Student: The target is the PqqA binding protein from Acinetobacter baylyi: MASKRIIRMSDLLHTTPVFNRGYRFQWEQAQQSYVILYPEGLVRLNESATLILKQIDGKLTVHDIIQNLSAQFPDATGLDQDIVEFLKQAESRQWICLQ

The starting design is an 84-residue minibinder: WEEIKFTKLAEFTFSVDGFPIDVNVKRDQYGKIYFMFYVYHEGKVYVPLLLAPQNASPDNFREKAEEALPEAVRVARERIKAAQ

Predicted complex (target, then binder):
Amino acid sequence: MASKRIIRMSDLLHTTPVFNRGYRFQWEQAQQSYVILYPEGLVRLNESATLILKQIDGKLTVHDIIQNLSAQFPDATGLDQDIVEFLKQAESRQWICLQ
Amino acid sequence: WEEIKFTKLAEFTFSVDGFPIDVNVKRDQYGKIYFMFYVYHEGKVYVPLLLAPQNASPDNFREKAEEALPEAVRVARERIKAAQ
């Protein structure tokens, strides 16, 4: 596979992330942070993960999410790759699926 | 991010203002105690409140859960409204 191919981004850009059943993204006062909450635990989120997960409404595509965040951080480099990598990690941990 | 894992210690069932509510008492890998509130409304489940109460022990789990039910309902109402 040639380095820096866009196939991974191209394949993902038209998908729409959704939170899987049983995984809840919400603010938690006891943690003073946003979390992914599920029956067996929680994940305390940093600011960058929170910004991406806040975009997930079951309607926006990955492309839309990248556009929205790029507009908020116009000087950021590699933001599209960072978002794609994060979403794949979230998918592998079953927090979300890409539809 | 940081993962916290729960072991369930207890559970209680309540009804407040017509809302069925389950409260699970959980402990993380560091020994900290949490109360997780599940509020049911029209076939949906909300988790409006996760508390880390002070001085929680098996002798007072129910009492501490009961003290927080009004707050759990208040936040659940906000979440139900936001979902409409």

What does the site look like?

Tutor: The binder's first strand and the following loop pair with the backbone of target Glu40, Leu42 and Arg44. Binder Trp1 lies among nonpolar and helix side chains nearby, while binder Val45, Val47 and Arg79 meet the target strand carrying Arg24 and Gln26. All structures and outcomes here are computed predictions, not measurements. Each mutant is compared with the parent, the best design so far.

Student: Binder Glu3, in the first strand, forms a salt bridge with target Arg93. Binder Leu50 only grazes the target, and Ala52 has no steady contact. In which direction does p.Glu3Tyr/p.Leu50Arg/p.Ala52Tyr push binding?

Tutor: Sharply downward, in the prediction. No reliable bound arrangement emerges. Losing the salt bridge or putting a charge in place of leucine could be responsible.

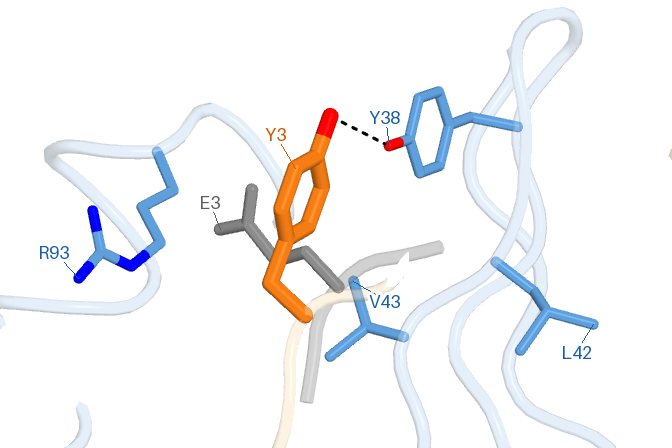
The p.Glu3Tyr swap, with the old side chain gray, the new one orange, and target Tyr38, Leu42, Val43 and Arg93 blue. Here and below, any dashes link polar atoms that lie close in one sampled model; a bond that most other predictions lack is treated as absent in the text.

Student: Arg79, on the binder's helix, hydrogen-bonds to target Gln26. Is p.Arg79His harmful or helpful to the complex?

Tutor: It is predicted to be very harmful, leaving the binder's placement uncertain. Histidine is shorter and mostly uncharged, so it probably cannot stand in for arginine.

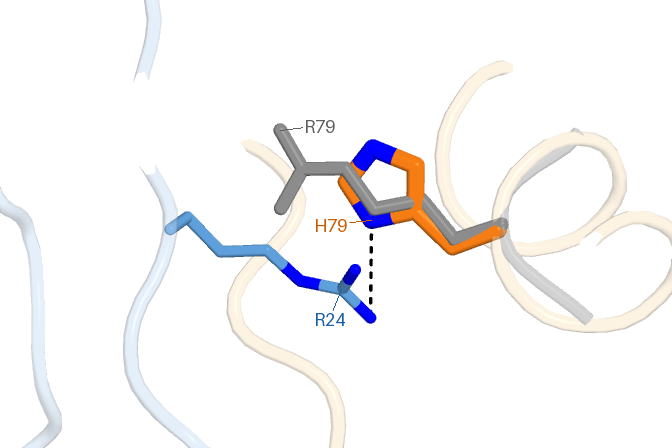
The p.Arg79His swap near target Arg24, with the old binder laid onto the new pose.

Student: Binder loop residue Phe6 rests against target Glu40, Gly41 and Leu42, while binder Leu51 and Gln54 lack steady contacts. Is p.Phe6Leu/p.Leu51Ala/p.Gln54Glu worth pursuing?

Tutor: Yes, it is predicted to bind better and becomes the parent. Leu6 keeps the backbone bond to target Glu40, and Ala51 brushes target Ala30. Binder Tyr34, Leu49 and Arg79 gain contacts with target Gln31, Leu37 and Trp27, respectively. The binder may settle more snugly, but no single swap can take the credit.

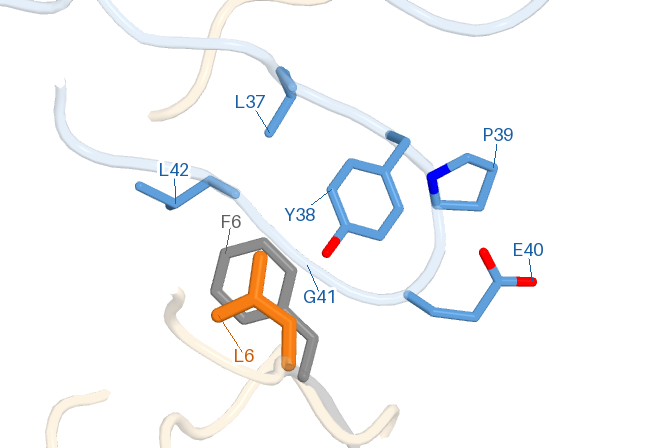
The p.Phe6Leu swap beside target Leu37 through Leu42.

Student: Binder Lys5 skims target Glu40 and Gly41, and binder loop residues Asp17 and Asp59 have no lasting contact. Which way does p.Lys5Pro/p.Asp17Glu/p.Asp59Glu move binding?

Tutor: Slightly upward in the model, and all three carry forward. The contacts stay the same and do not explain the gain.

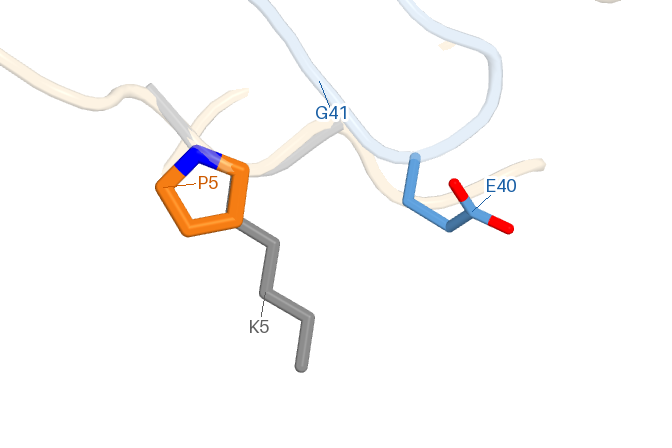
The p.Lys5Pro swap beside target Glu40 and Gly41.

Student: Binder Glu2 forms a salt bridge with target Arg44, Val45's backbone bonds to target Arg24, and Ala51 brushes target Ala30. Does p.Glu2Gln/p.Val45Glu/p.Ala51Ile help or harm?

Tutor: It does considerable harm to predicted binding. Both positions 2 and 45 keep their backbone bonds, but the salt bridge disappears. Other contacts shift, with binder Trp1 leaving target Arg93. The lost charge or the extra bulk at 51 may be to blame.

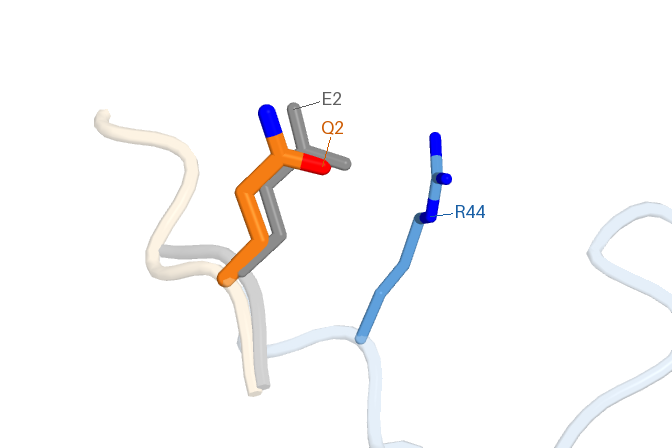
The p.Glu2Gln swap beside target Arg44.

Student: Ser15, in the binder's second strand, has no steady target contact. Is p.Ser15Val worth pursuing?

Tutor: Not for binding, which is predicted to be about the same, so the parent stays. Valine finds no partner either, though binder Lys32 gains a bond to target Ala30's backbone.

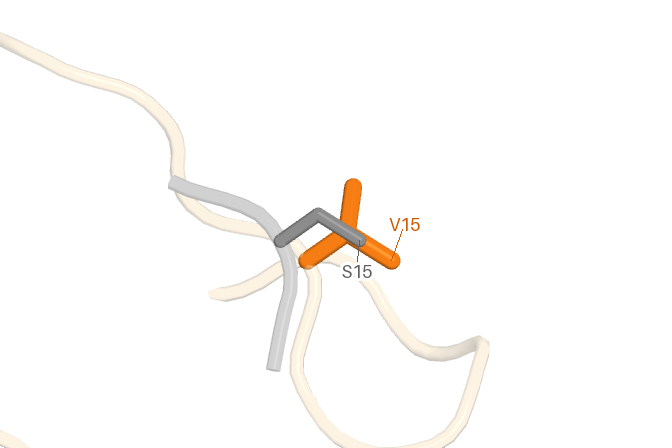
The p.Ser15Val swap, with no target residue close enough to draw.

Student: Binder Trp1 nestles against target Val43, Leu45, Arg93 and Trp95. Binder Leu6 meets target Gly41 and Leu42, and binder Met36 meets target Leu37. Where does p.Trp1Met/p.Leu6Phe/p.Met36Arg send binding?

Tutor: Far downward, by prediction. Met1 touches target Leu45, Phe86 and Trp95, Phe6 adds contact with target Glu40, and Arg36 bonds to target Tyr38's backbone. Losing the broad tryptophan ring, or placing a charge beside target Leu37, may outweigh those additions.

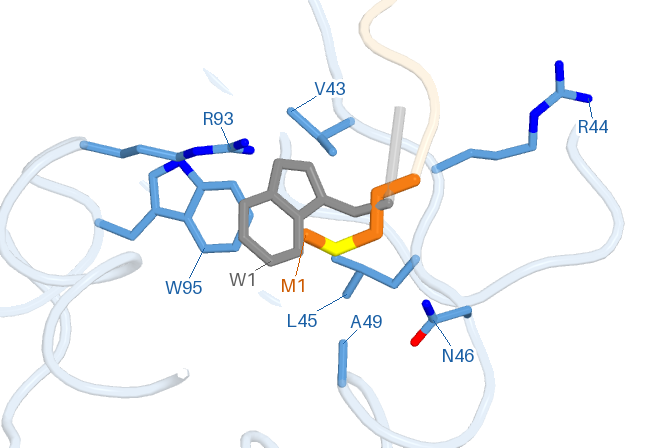
The p.Trp1Met swap among target Val43, Leu45, Arg93 and Trp95.

Student: Binder Ile4 lies against target Leu42 and Arg44, and binder Lys26 bonds to target Pro39's backbone. Binder Arg79 now engages target Gln26, Trp27 and Glu28. Is p.Ile4Val/p.Lys26Arg/p.Arg79Lys harmful or helpful?

Tutor: Very harmful in the model. Arg26 keeps its bond, but Val4 loses target Arg44 and Lys79 merely grazes target Trp27. Lysine retains the charge yet lacks arginine's flat, multiply hydrogen-bonding tip. That plausibly matters, as with histidine, although the shorter valine could contribute.

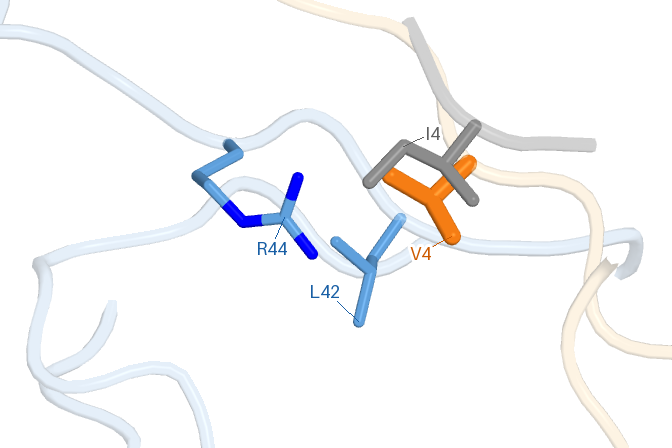
The p.Ile4Val swap beside target Leu42 and Arg44.

Student: Binder Pro5, Leu6 and Lys26 sit along target Pro39 through Leu42. Is p.Pro5Lys/p.Leu6Phe/p.Lys26Val worth taking further?

Tutor: Not for binding; the prediction hardly moves. Lys5 remains peripheral, Phe6 adds contact with target Glu40, and Val26 loses the bond to target Pro39. That bond seems dispensable, unless the other swaps compensate.

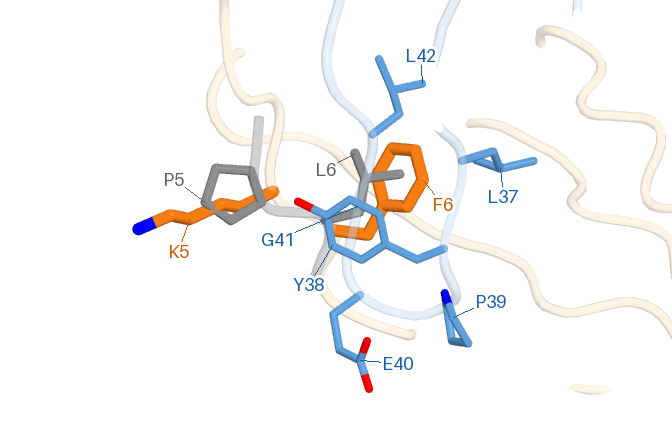
The p.Pro5Lys/p.Leu6Phe swaps beside target Leu37 through Leu42.

Student: Phe37, in the binder's fourth strand, makes no steady target contact. In which direction does p.Phe37Asn push binding?

Tutor: Upward, as computed, and this mutant becomes the parent. Asn37 has no steady contact either, but binder Leu49 gains a backbone hydrogen bond to target Glu28. The effect is probably indirect, perhaps an adjustment of the binder's sheet.

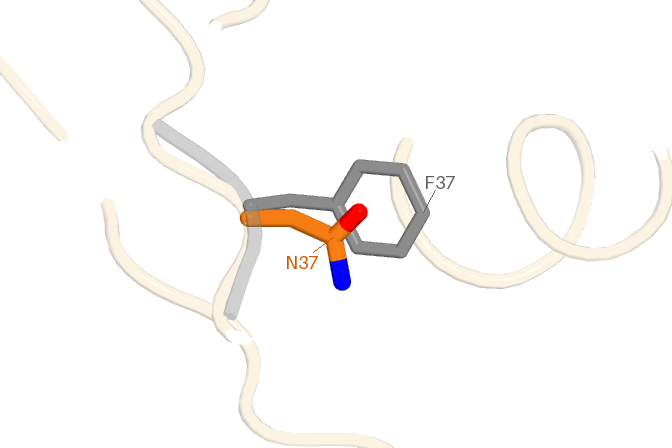
The p.Phe37Asn swap, with no target residue near enough to show.

Student: Binder Leu6 rests on target Gly41 and Leu42. Does p.Leu6Asn help or harm the complex?

Tutor: The predicted harm is large. Asn6 adds a hydrogen bond to target Pro39's backbone but leaves target Leu42, and binder Leu49 loses its bond to target Glu28 and its contact with target Leu37. Position 6 appears to need nonpolar bulk more than another hydrogen bond.

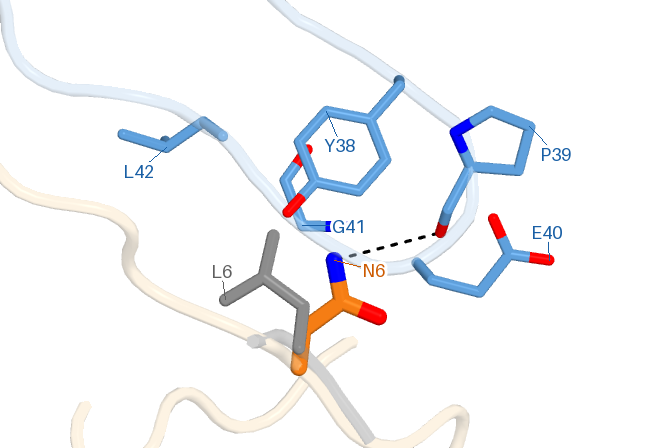
The p.Leu6Asn swap beside target Tyr38 through Leu42.

Student: At that same leucine, is p.Leu6Phe worth pursuing?

Tutor: Not for binding, which is expected to be roughly unchanged. The ring touches target Leu37, Glu40, Gly41 and Leu42, while binder Leu49 loses its bond to target Glu28. Either hydrophobic residue seems adequate, so the earlier gain involving p.Phe6Leu may come from its companion swaps.

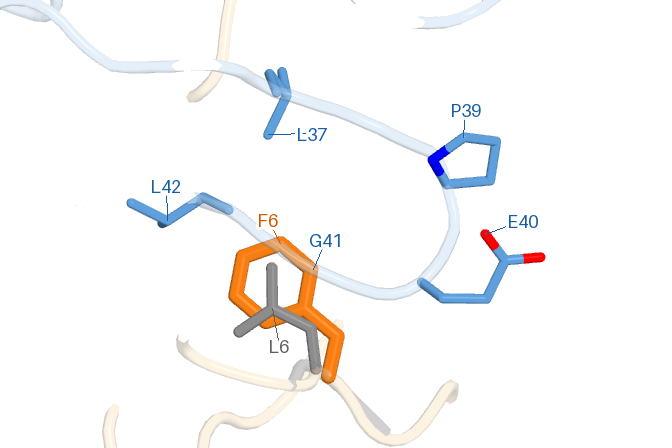
The p.Leu6Phe swap beside target Leu37, Glu40, Gly41 and Leu42.

Student: Binder Trp1 now touches target Phe86 and Gln89 as well, binder Leu6 sits as before, and binder Asn37 has no partner. Which way does p.Trp1Met/p.Leu6Phe/p.Asn37Phe move binding?

Tutor: Downward, in the prediction. Met1 misses target Val43, Gln89 and Arg93, binder Glu3 loses its salt bridge, and binder Leu49 loses its backbone bond. Since Phe6 alone is neutral, the smaller residue at 1 and the reversal at 37 are the likely costs.

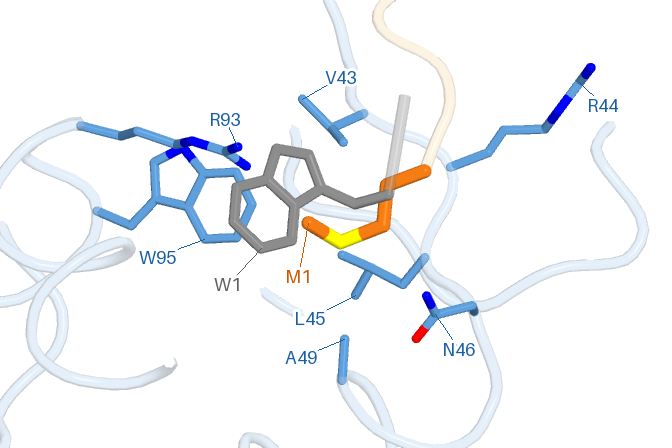
The p.Trp1Met swap near target Val43, Leu45, Asn46, Arg93 and Trp95.

Student: Next to that tryptophan, binder Glu2 and Glu3 form salt bridges with target Arg44 and Arg93. Is p.Trp1Ile/p.Glu2Leu/p.Glu3Lys harmful or helpful?

Tutor: Strongly harmful to modelled binding. Ile1 only skims the surface that tryptophan covers, and both salt bridges vanish, though Leu2 keeps the backbone pairing. Lysine is also probably a poor neighbour for target Arg93. These costs cannot be separated.

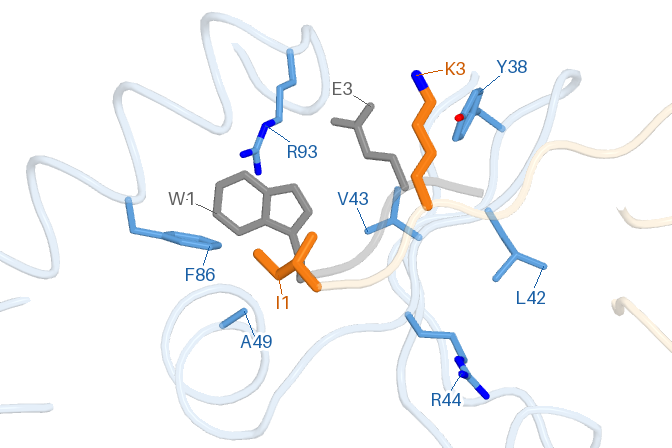
The p.Trp1Ile/p.Glu3Lys swaps near target Val43, Arg44, Phe86 and Arg93.

Student: Val45, in the binder's fifth strand, bonds through its backbone to target Arg24. Does p.Val45Glu alone merit pursuit?

Tutor: Not for binding, which is predicted to stay level. Glu45 adds a salt bridge to target Arg24, perhaps offset by the cost of shedding water. This points to Gln2 or Ile51 in the earlier triple mutant, although its parent differs.

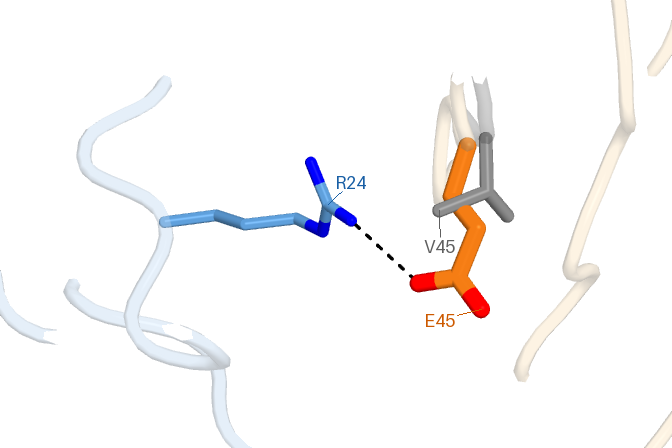
The p.Val45Glu swap beside target Arg24.

Student: Arg74, on the binder's helix, has no lasting target contact. Where does p.Arg74Lys push binding?

Tutor: Nowhere; the prediction stays about put. Lys74 also lacks a partner. Binder Leu49 loses its bond to target Glu28, suggesting that this bond alone does not explain the benefit of Asn37.

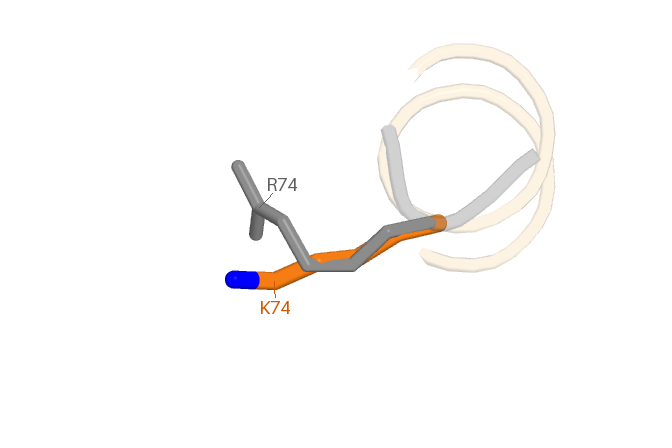
The p.Arg74Lys swap, with no target residue within drawing range.

Student: Binder Ile4 contacts target Leu42 and Arg44, binder Val45 bonds to target Arg24, and binder Leu49 lies against target Glu28 and Leu37. Does p.Ile4Lys/p.Val45Asp/p.Leu49Val help or harm?

Tutor: It harms predicted binding. Lys4 puts a positive charge near target Arg44, Asp45 loses steady contact, and Val49 scarcely reaches target Glu28. Repulsion and looser packing may both contribute.

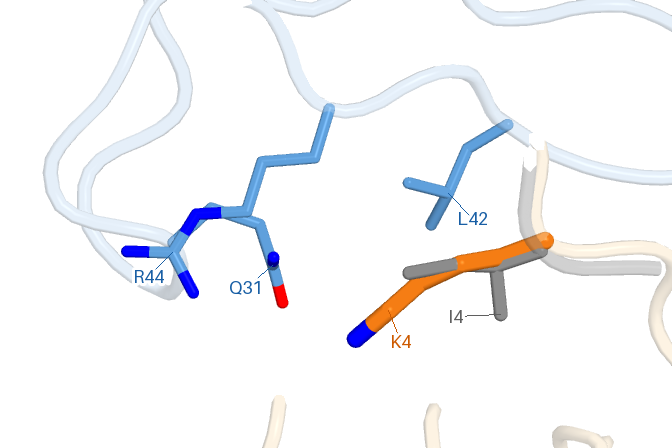
The p.Ile4Lys swap near target Gln31, Leu42 and Arg44.

Student: Binder Glu3 meets target Val43 and Arg93, binder Ile4 meets target Leu42 and Arg44, and binder Lys32 brushes target Gln31. Is p.Glu3Tyr/p.Ile4Glu/p.Lys32Thr worth pursuing?

Tutor: No, it is predicted to bind far worse. Tyr3 hydrogen-bonds to target Trp95 and Glu4 forms a salt bridge with target Arg44, while Thr32 has no steady contact. However, the bridge to target Arg93 goes, as does binder Arg79's bond to target Gln26. The new contacts apparently cannot repay the losses.

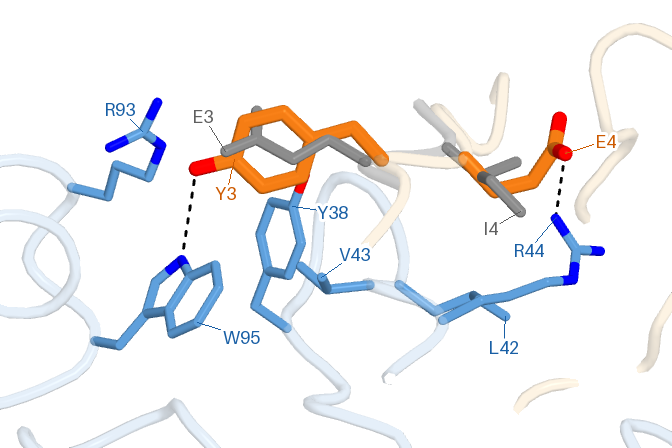
The p.Glu3Tyr/p.Ile4Glu swaps near target Leu42, Val43, Arg44, Arg93 and Trp95.

Student: Binder Pro5 skims target Glu40 and Gly41, binder Tyr38 grazes target Pro39, and binder Tyr46 has no steady partner. In which direction does p.Pro5Arg/p.Tyr38Lys/p.Tyr46Glu push binding?

Tutor: Downward in the model. The new residues make marginal contact at most, and binder Arg79 loses its bond to target Gln26. Replacing two strand tyrosines might disturb the sheet, but the contacts leave the cause unclear.

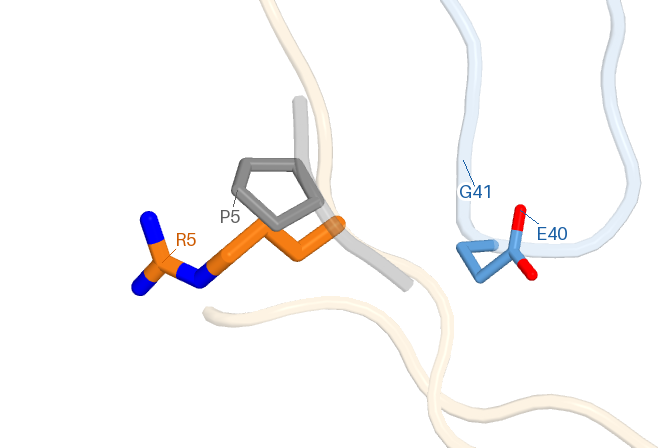
The p.Pro5Arg swap beside target Glu40 and Gly41.

Student: Which design ranks best overall?

Tutor: The parent carrying p.Lys5Pro/p.Phe6Leu/p.Asp17Glu/p.Phe37Asn/p.Leu51Ala/p.Gln54Glu/p.Asp59Glu. It is predicted to bind far better than the start, with a confidently modelled interface. Its sequence is: WEEIPLTKLAEFTFSVEGFPIDVNVKRDQYGKIYFMNYVYHEGKVYVPLLAAPENASPENFREKAEEALPEAVRVARERIKAAQ

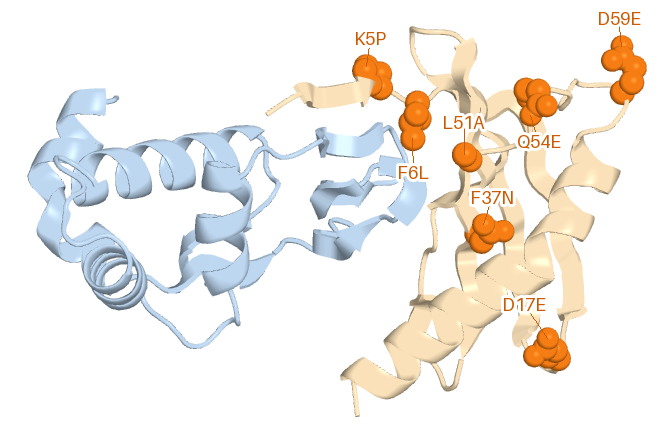
The final complex, with the target pale blue, the binder pale orange, and side chains that differ from the start as orange spheres.

Student: What does this target want from a binder?

Tutor: The predictions favor backbone pairing along target Glu40 to Arg44, supported by a large aromatic at binder position 1, acids at 2 and 3 facing target Arg44 and Arg93, and isoleucine at 4. Those side-chain preferences rest on combined swaps. Single swaps give firmer support to leucine or phenylalanine at binder position 6, asparagine over phenylalanine at 37, and arginine at 79, which reaches target Gln26 through Glu28. Nonpolar binder Met36, Val47 and Leu49 complete the interface around target Leu37.

The predictions argue against a small polar residue at 6, shortening Arg79, shrinking Trp1, or placing positive charges beside target Arg44 and Arg93. They favor preserving this packing and these charge pairs over adding hydrogen bonds or salt bridges for their own sake.